The target is RNA pyrophosphohydrolase (nucleoside polyphosphate hydrolase) from Bacillales, or possibly one domain of it.

Target sequence: MTQNGIVLVVSVSIIHEDKLLMIKENKATVRNTWNFPSGRIEYHEDILEAARREAKEETGYDVKLTATTGIYNFMSSTNHQVILFHFIGEIIGGSLQLDKAEIIDSKWIAPADLLIPDLLELRDKEVIQRITQNLISQKKYSLSLFNSSLENMV

Starting minibinder: MDAADERELERELRRVLARHGLPDVSAADLRRLARSLARARHRHGRAAGPLSPREADYVVRLVRLFSEAGVPLTEEYLERAMDPLIQ

Every structure and every shift in binding described here comes from computation, and none has been measured.

What happens when G70T puts a side chain into one of the binder's loops? The predicted effect is negative. G70 has no consistent contact with the target, and with threonine in its place the binder cannot be positioned reliably. Lost contacts cannot explain this. Glycine can adopt backbone angles that are difficult for a branched residue such as threonine, so the loop may need that freedom. The starting sequence remains the working design.

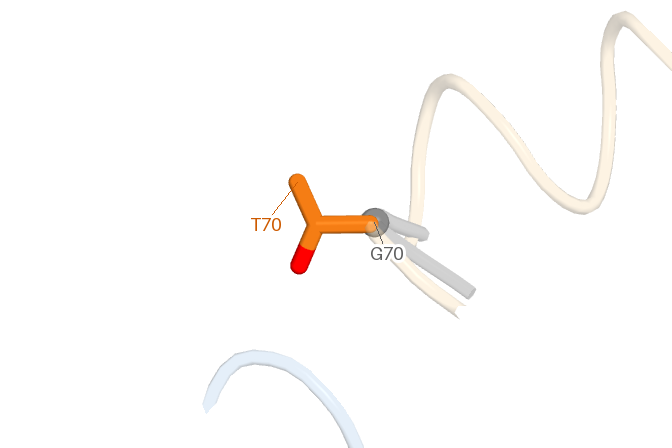
G70T is shown with the old residue in gray and the new one in orange, and no target residue (blue in these close-ups) is near enough to be drawn. These views use one predicted model apiece and draw its polar contacts as dashes; the text counts only contacts that most of the models share.

How does R61L, on the binder's third helix, compare? Predicted binding is essentially unchanged, and the change is not kept. R61 lies against the target's P117 and forms a salt bridge with D118, but it also brings its positive charge near the target's K125. Leucine preserves the contact with P117 while giving up both the attraction and the repulsion, which may roughly cancel.

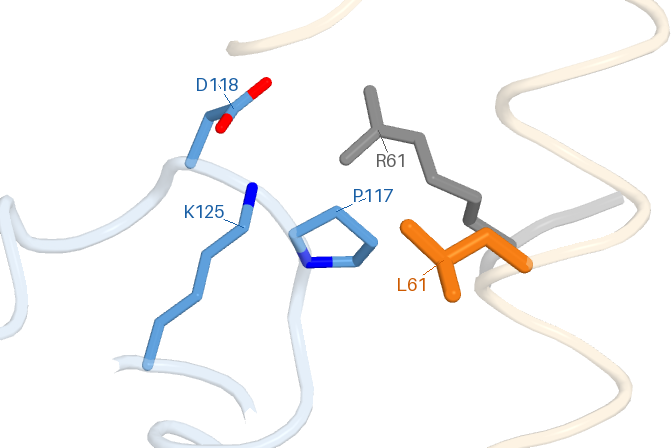
R61L is shown beside the target's P117, D118 and K125.

What does A69L do near the end of the same helix? This mutant ranks lower than the working design. The methyl group of A69 rests against the target's Q133 and I136, whereas the leucine mutant has no dependable placement on the target. Extra hydrophobic surface helps only where there is room for it, and a reasonable inference is that the two helices approach too closely here to admit a leucine.

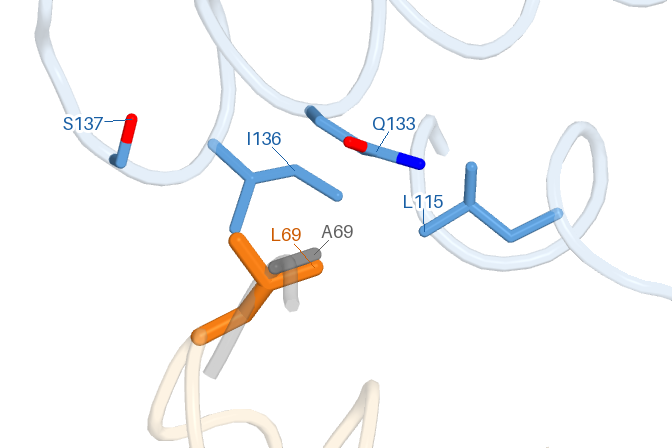
A69L is shown with the target's L115, Q133, I136 and S137.

And what about L65N, one helical turn earlier? It is predicted to strengthen binding greatly, and this mutant becomes the working design. L65 makes nonpolar contact with the target's L115 and Q129. Asparagine still touches L115 and also forms a hydrogen bond to its backbone. A backbone group at an interface is costly to cover without a polar partner, and leucine cannot supply one. The short amide side chain can, which plausibly accounts for the gain.

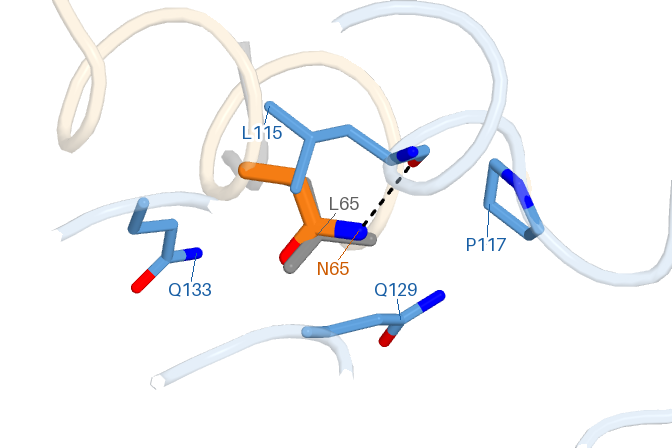
L65N is shown among the target's L115, P117, Q129 and Q133.

With N65 in place, what comes of reversing a charge through R61E? The mutant ranks about level with the working design and is set aside. Glutamate keeps the contact with the target's P117 and replaces arginine's salt bridge to D118 with one to K125. Because the target presents both charges here, either sign on the binder can find a partner, and either has a like charge in the neighborhood. That may be why the exchange makes so little difference.

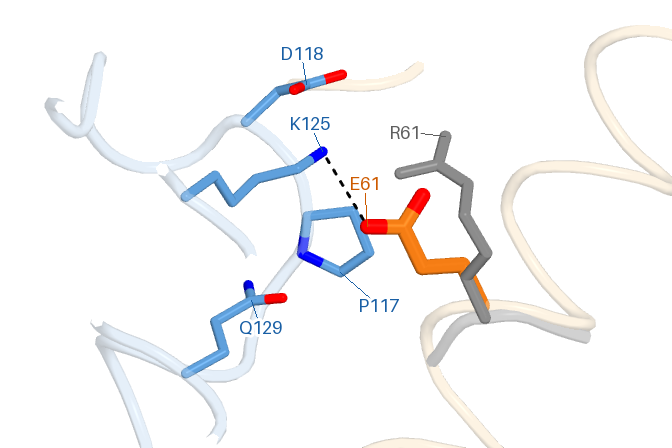
R61E is shown with the target's P117, D118, K125 and Q129.

How does the complex respond to V71L, in the loop after the binder's third helix? There is no clear predicted effect, so valine stays. V71 touches the target's I136, and the longer leucine reaches A112 as well. Elsewhere, the backbone of the binder's N65 gains a hydrogen bond to the target's Q133, while the binder's P84 loses touch with D118. The larger side chain fits, but these adjustments bring no evident net benefit.

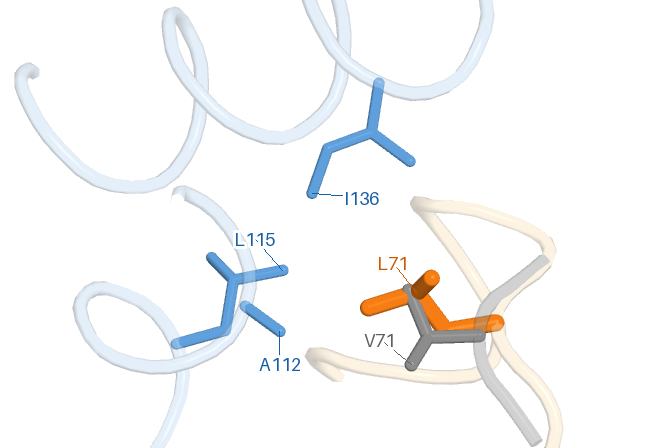
V71L is shown next to the target's A112, L115 and I136.

What follows from shortening a side chain on the third helix with L62A? Predicted binding is reduced. Both leucine and alanine touch the target's P117, and in the mutant the binder's P84 even picks up a contact with I116. The identity of the partners therefore does not explain the loss. Alanine probably fills less of the space beside the proline ring and buries less nonpolar surface. The working design keeps L62.

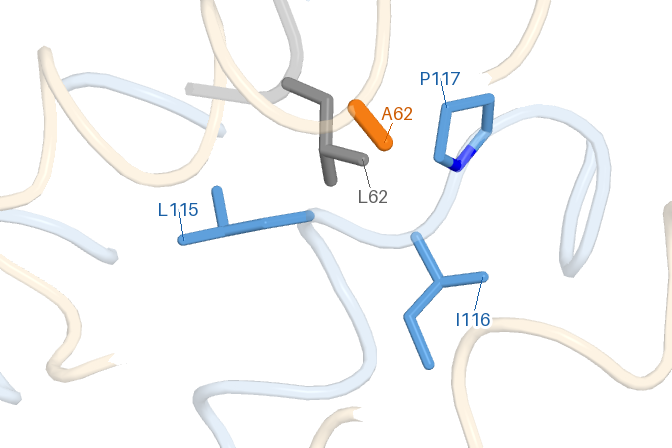
L62A is shown against the target's L115, I116 and P117.

What happens when two changes arrive together, as in N65A/L73I? The pair is predicted to destabilize the complex severely and is dropped. Alanine at binder position 65 loses the hydrogen bond to the backbone of the target's L115 and only grazes L115 and Q133. At loop position 73, neither leucine nor isoleucine engages the target consistently. The missing hydrogen bond is the natural suspect, given the result of L65N, but this mutant cannot exclude an effect of I73 on the binder's own structure.

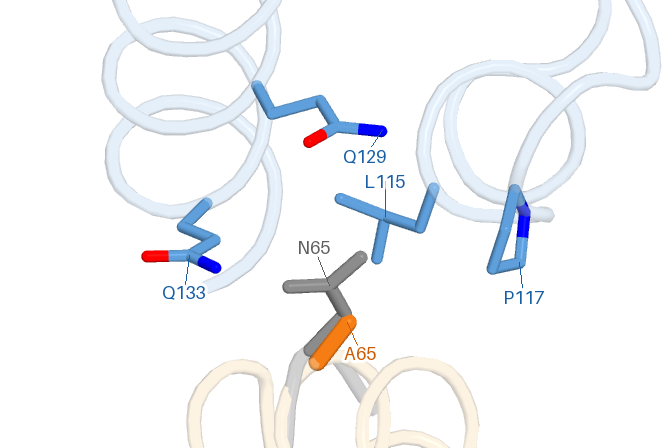
The N65A change is shown with the target's L115, P117, Q129 and Q133.

Where does an aromatic ring, introduced by L62Y, leave the design? It ranks lower, and leucine is again retained. Tyrosine still lies against the target's P117 but finds no additional partner, and the binder's P84 loses its contact with D118. The bulky, rigid ring may nudge the binder out of its preferred seat. Since alanine also falls short, this position seems to suit a nonpolar side chain of intermediate size.

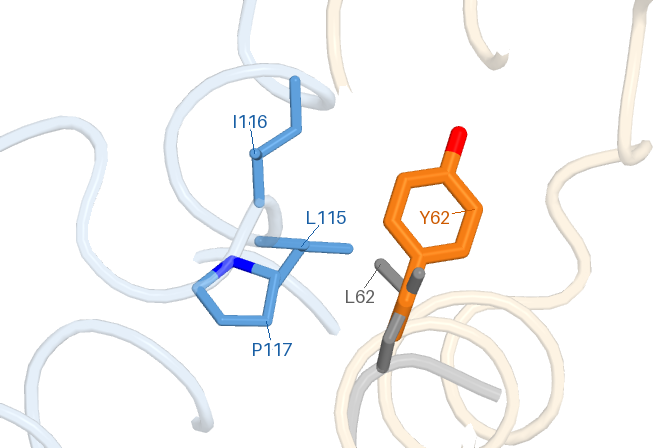
L62Y is shown beside the target's L115, I116 and P117.

What is the effect of Y58M, earlier on the third helix? It is predicted to weaken binding, so the working design stands. Y58 both rests against the target's P117 and hydrogen bonds to its backbone. Methionine touches P117 and D118 but has no hydroxyl to preserve that bond, and the contact between the binder's P84 and the target's D118 disappears too. As at position 65, a side chain that combines close packing with a bond to the target's backbone appears to be worth more than packing alone.

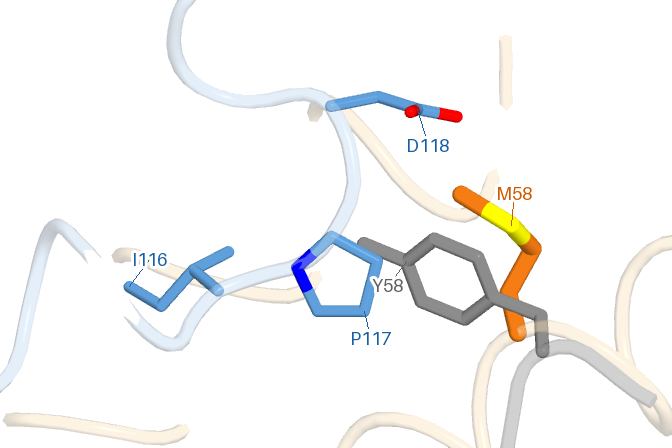
Y58M is shown with the target's I116, P117 and D118.

Turning to the binder's fourth helix, how does P84A fare? The predicted effect is positive, and the change joins L65N in the working design. P84 touches the target's D118 and L119, while alanine touches only L119. The binder's A81 also draws back from the target's I116. These thinner contacts do not explain the improvement. One possibility lies in the binder itself: proline restricts the backbone and lacks an amide hydrogen, so alanine may let the end of this helix settle more comfortably.

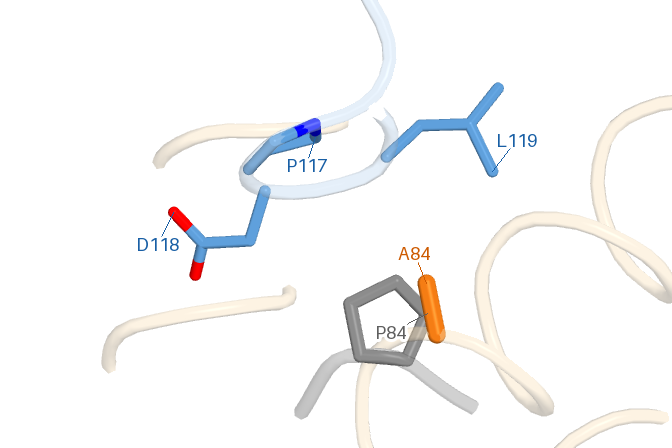
P84A is shown near the target's P117, D118 and L119.

What does the double mutant A47D/E68A bring? Predicted binding stays about where it was, and neither change is adopted. Binder position 47 is in a loop and makes no lasting contact with the target as either residue. On the third helix, E68 hydrogen bonds to the target's Q133, and alanine merely rests against it. This suggests that the bond is dispensable, perhaps because water can satisfy these side chains equally well, although compensation by D47 cannot be ruled out.

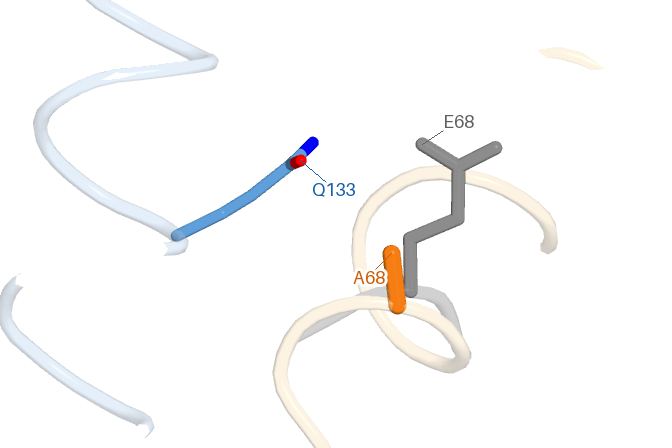
The E68A change is shown beside the target's Q133.

How about placing rings on the third and fourth helices at once, with A69H/A81W? This mutant ranks far lower and is discarded. In the working design, A69 sits against the target's Q133, and A81 just brushes I116. With histidine and tryptophan in those places, no trustworthy arrangement of the complex emerges. Crowding at position 69 would agree with the result of A69L, but the tryptophan could disrupt the interface or the binder's fold as well, so the blame cannot be divided.

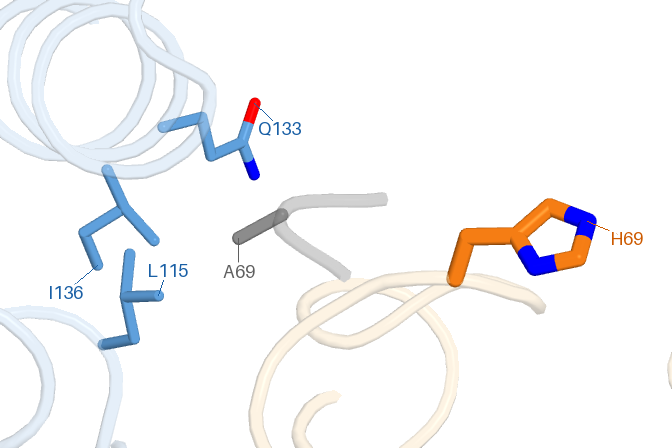
A69H is shown with the target's L115, Q133 and I136, with the mutant laid onto the earlier design's pose.

Back at position 61, what does R61Y do? Predicted binding is sharply reduced, and arginine remains. Tyrosine keeps the contact with the target's P117, gives up the salt bridge with D118 and forms a hydrogen bond to Q129. Meanwhile, the binder's N65 no longer nestles against the target's L115. Losing the salt bridge is unlikely to be the whole cause, since leucine and glutamate were tolerated here. More probably the ring disturbs the fit around N65, a turn away, at a cost the new hydrogen bond cannot repay.

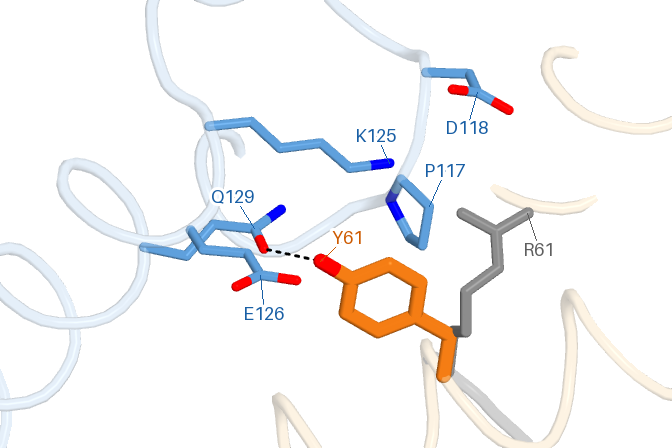
R61Y is shown among the target's P117, D118, K125, E126 and Q129.

What if a charge on the fourth helix is reversed, through R80D? The change is predicted to destabilize the complex and is not carried forward. R80 forms a salt bridge with the target's D113, whereas aspartate places one negative charge near another. The binder's N65 also loses its close fit against the target's L115. Unlike glutamate at position 61, the new acid finds no positive partner, so attraction apparently just turns into repulsion.

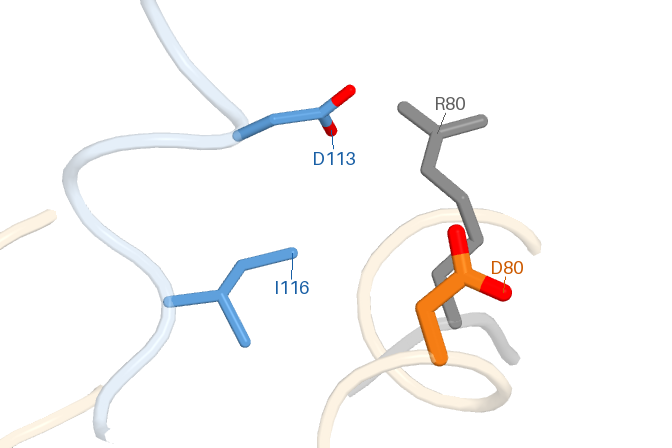
R80D is shown with the target's D113 and I116.

What happens when two familiar changes are combined as R61E/V71L? The pair is predicted to stabilize the complex, and the mutant becomes the working design. E61 stays against the target's P117 and pairs with K125 in place of D118, while L71 spans A112 and I136. The binder's N65 adds a hydrogen bond to the target's Q129 and, through its backbone, another to Q133, although E68 loses its own bond to Q133. Neither change made a clear difference alone, so together they may seat the helix better around N65. Those single mutants predate P84A, however, and the new background may also matter.

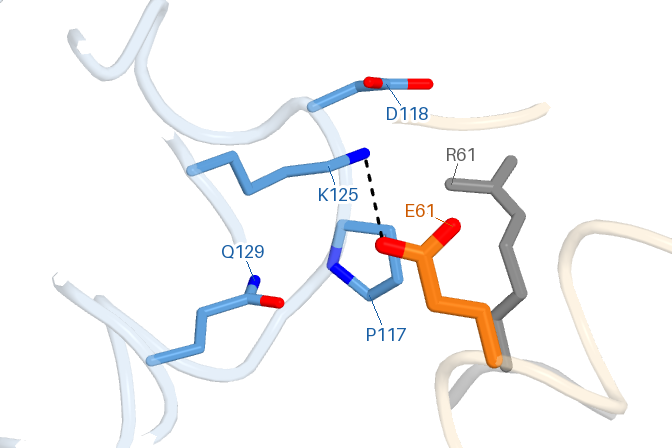
The R61E change is shown with the target's P117, D118, K125 and Q129.

The best design overall thus carries R61E/L65N/V71L/P84A. It ranks far higher than the starting design, and its interface is predicted with confidence.

Final sequence: MDAADERELERELRRVLARHGLPDVSAADLRRLARSLARARHRHGRAAGPLSPREADYVVELVRNFSEAGLPLTEEYLERAMDALIQ

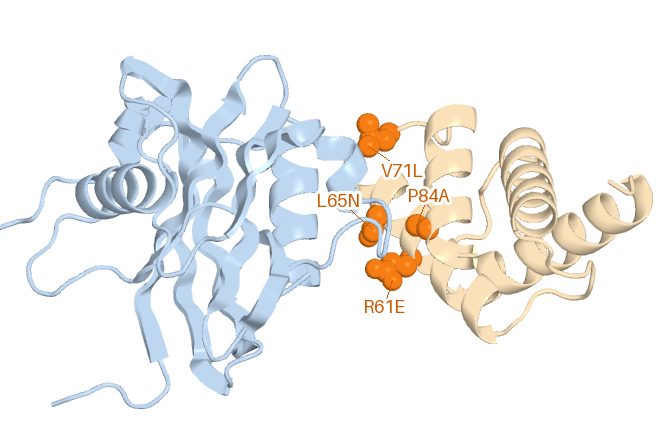
The whole final complex is shown with the target in pale blue, the binder in pale orange and the side chains that differ from the start as orange spheres.

So what does this target want from a binder? Above all, the predictions favor polar partners for the backbone of its loop around L115 to P117. The binder's N65 bonds to the backbone of L115 and also engages Q129 and Q133, while Y58 bonds to the backbone of P117. Around these, the predictions favor well-fitted nonpolar side chains: a medium-sized L62 against the target's I116 and P117, and a small A69 against Q133 and I136. The binder's F66 covers L115 and I116, and Y77 meets A112, though neither was varied.

A positive charge is favored at binder position 80, facing the target's D113, and alanine is preferred to proline at position 84, beside L119. Glutamate at 61, paired with the target's K125, and leucine at 71, reaching A112 and I136, are favored in combination. The binder's E68 ends up in a salt bridge with the target's R130, but its side chain seemed dispensable earlier. The predictions argue against bulk at binder position 69, tyrosine at 61 or 62, alanine at 62, an acid at 80, threonine in place of G70, and side chains at 58 or 65 that cannot hydrogen bond to the target's backbone.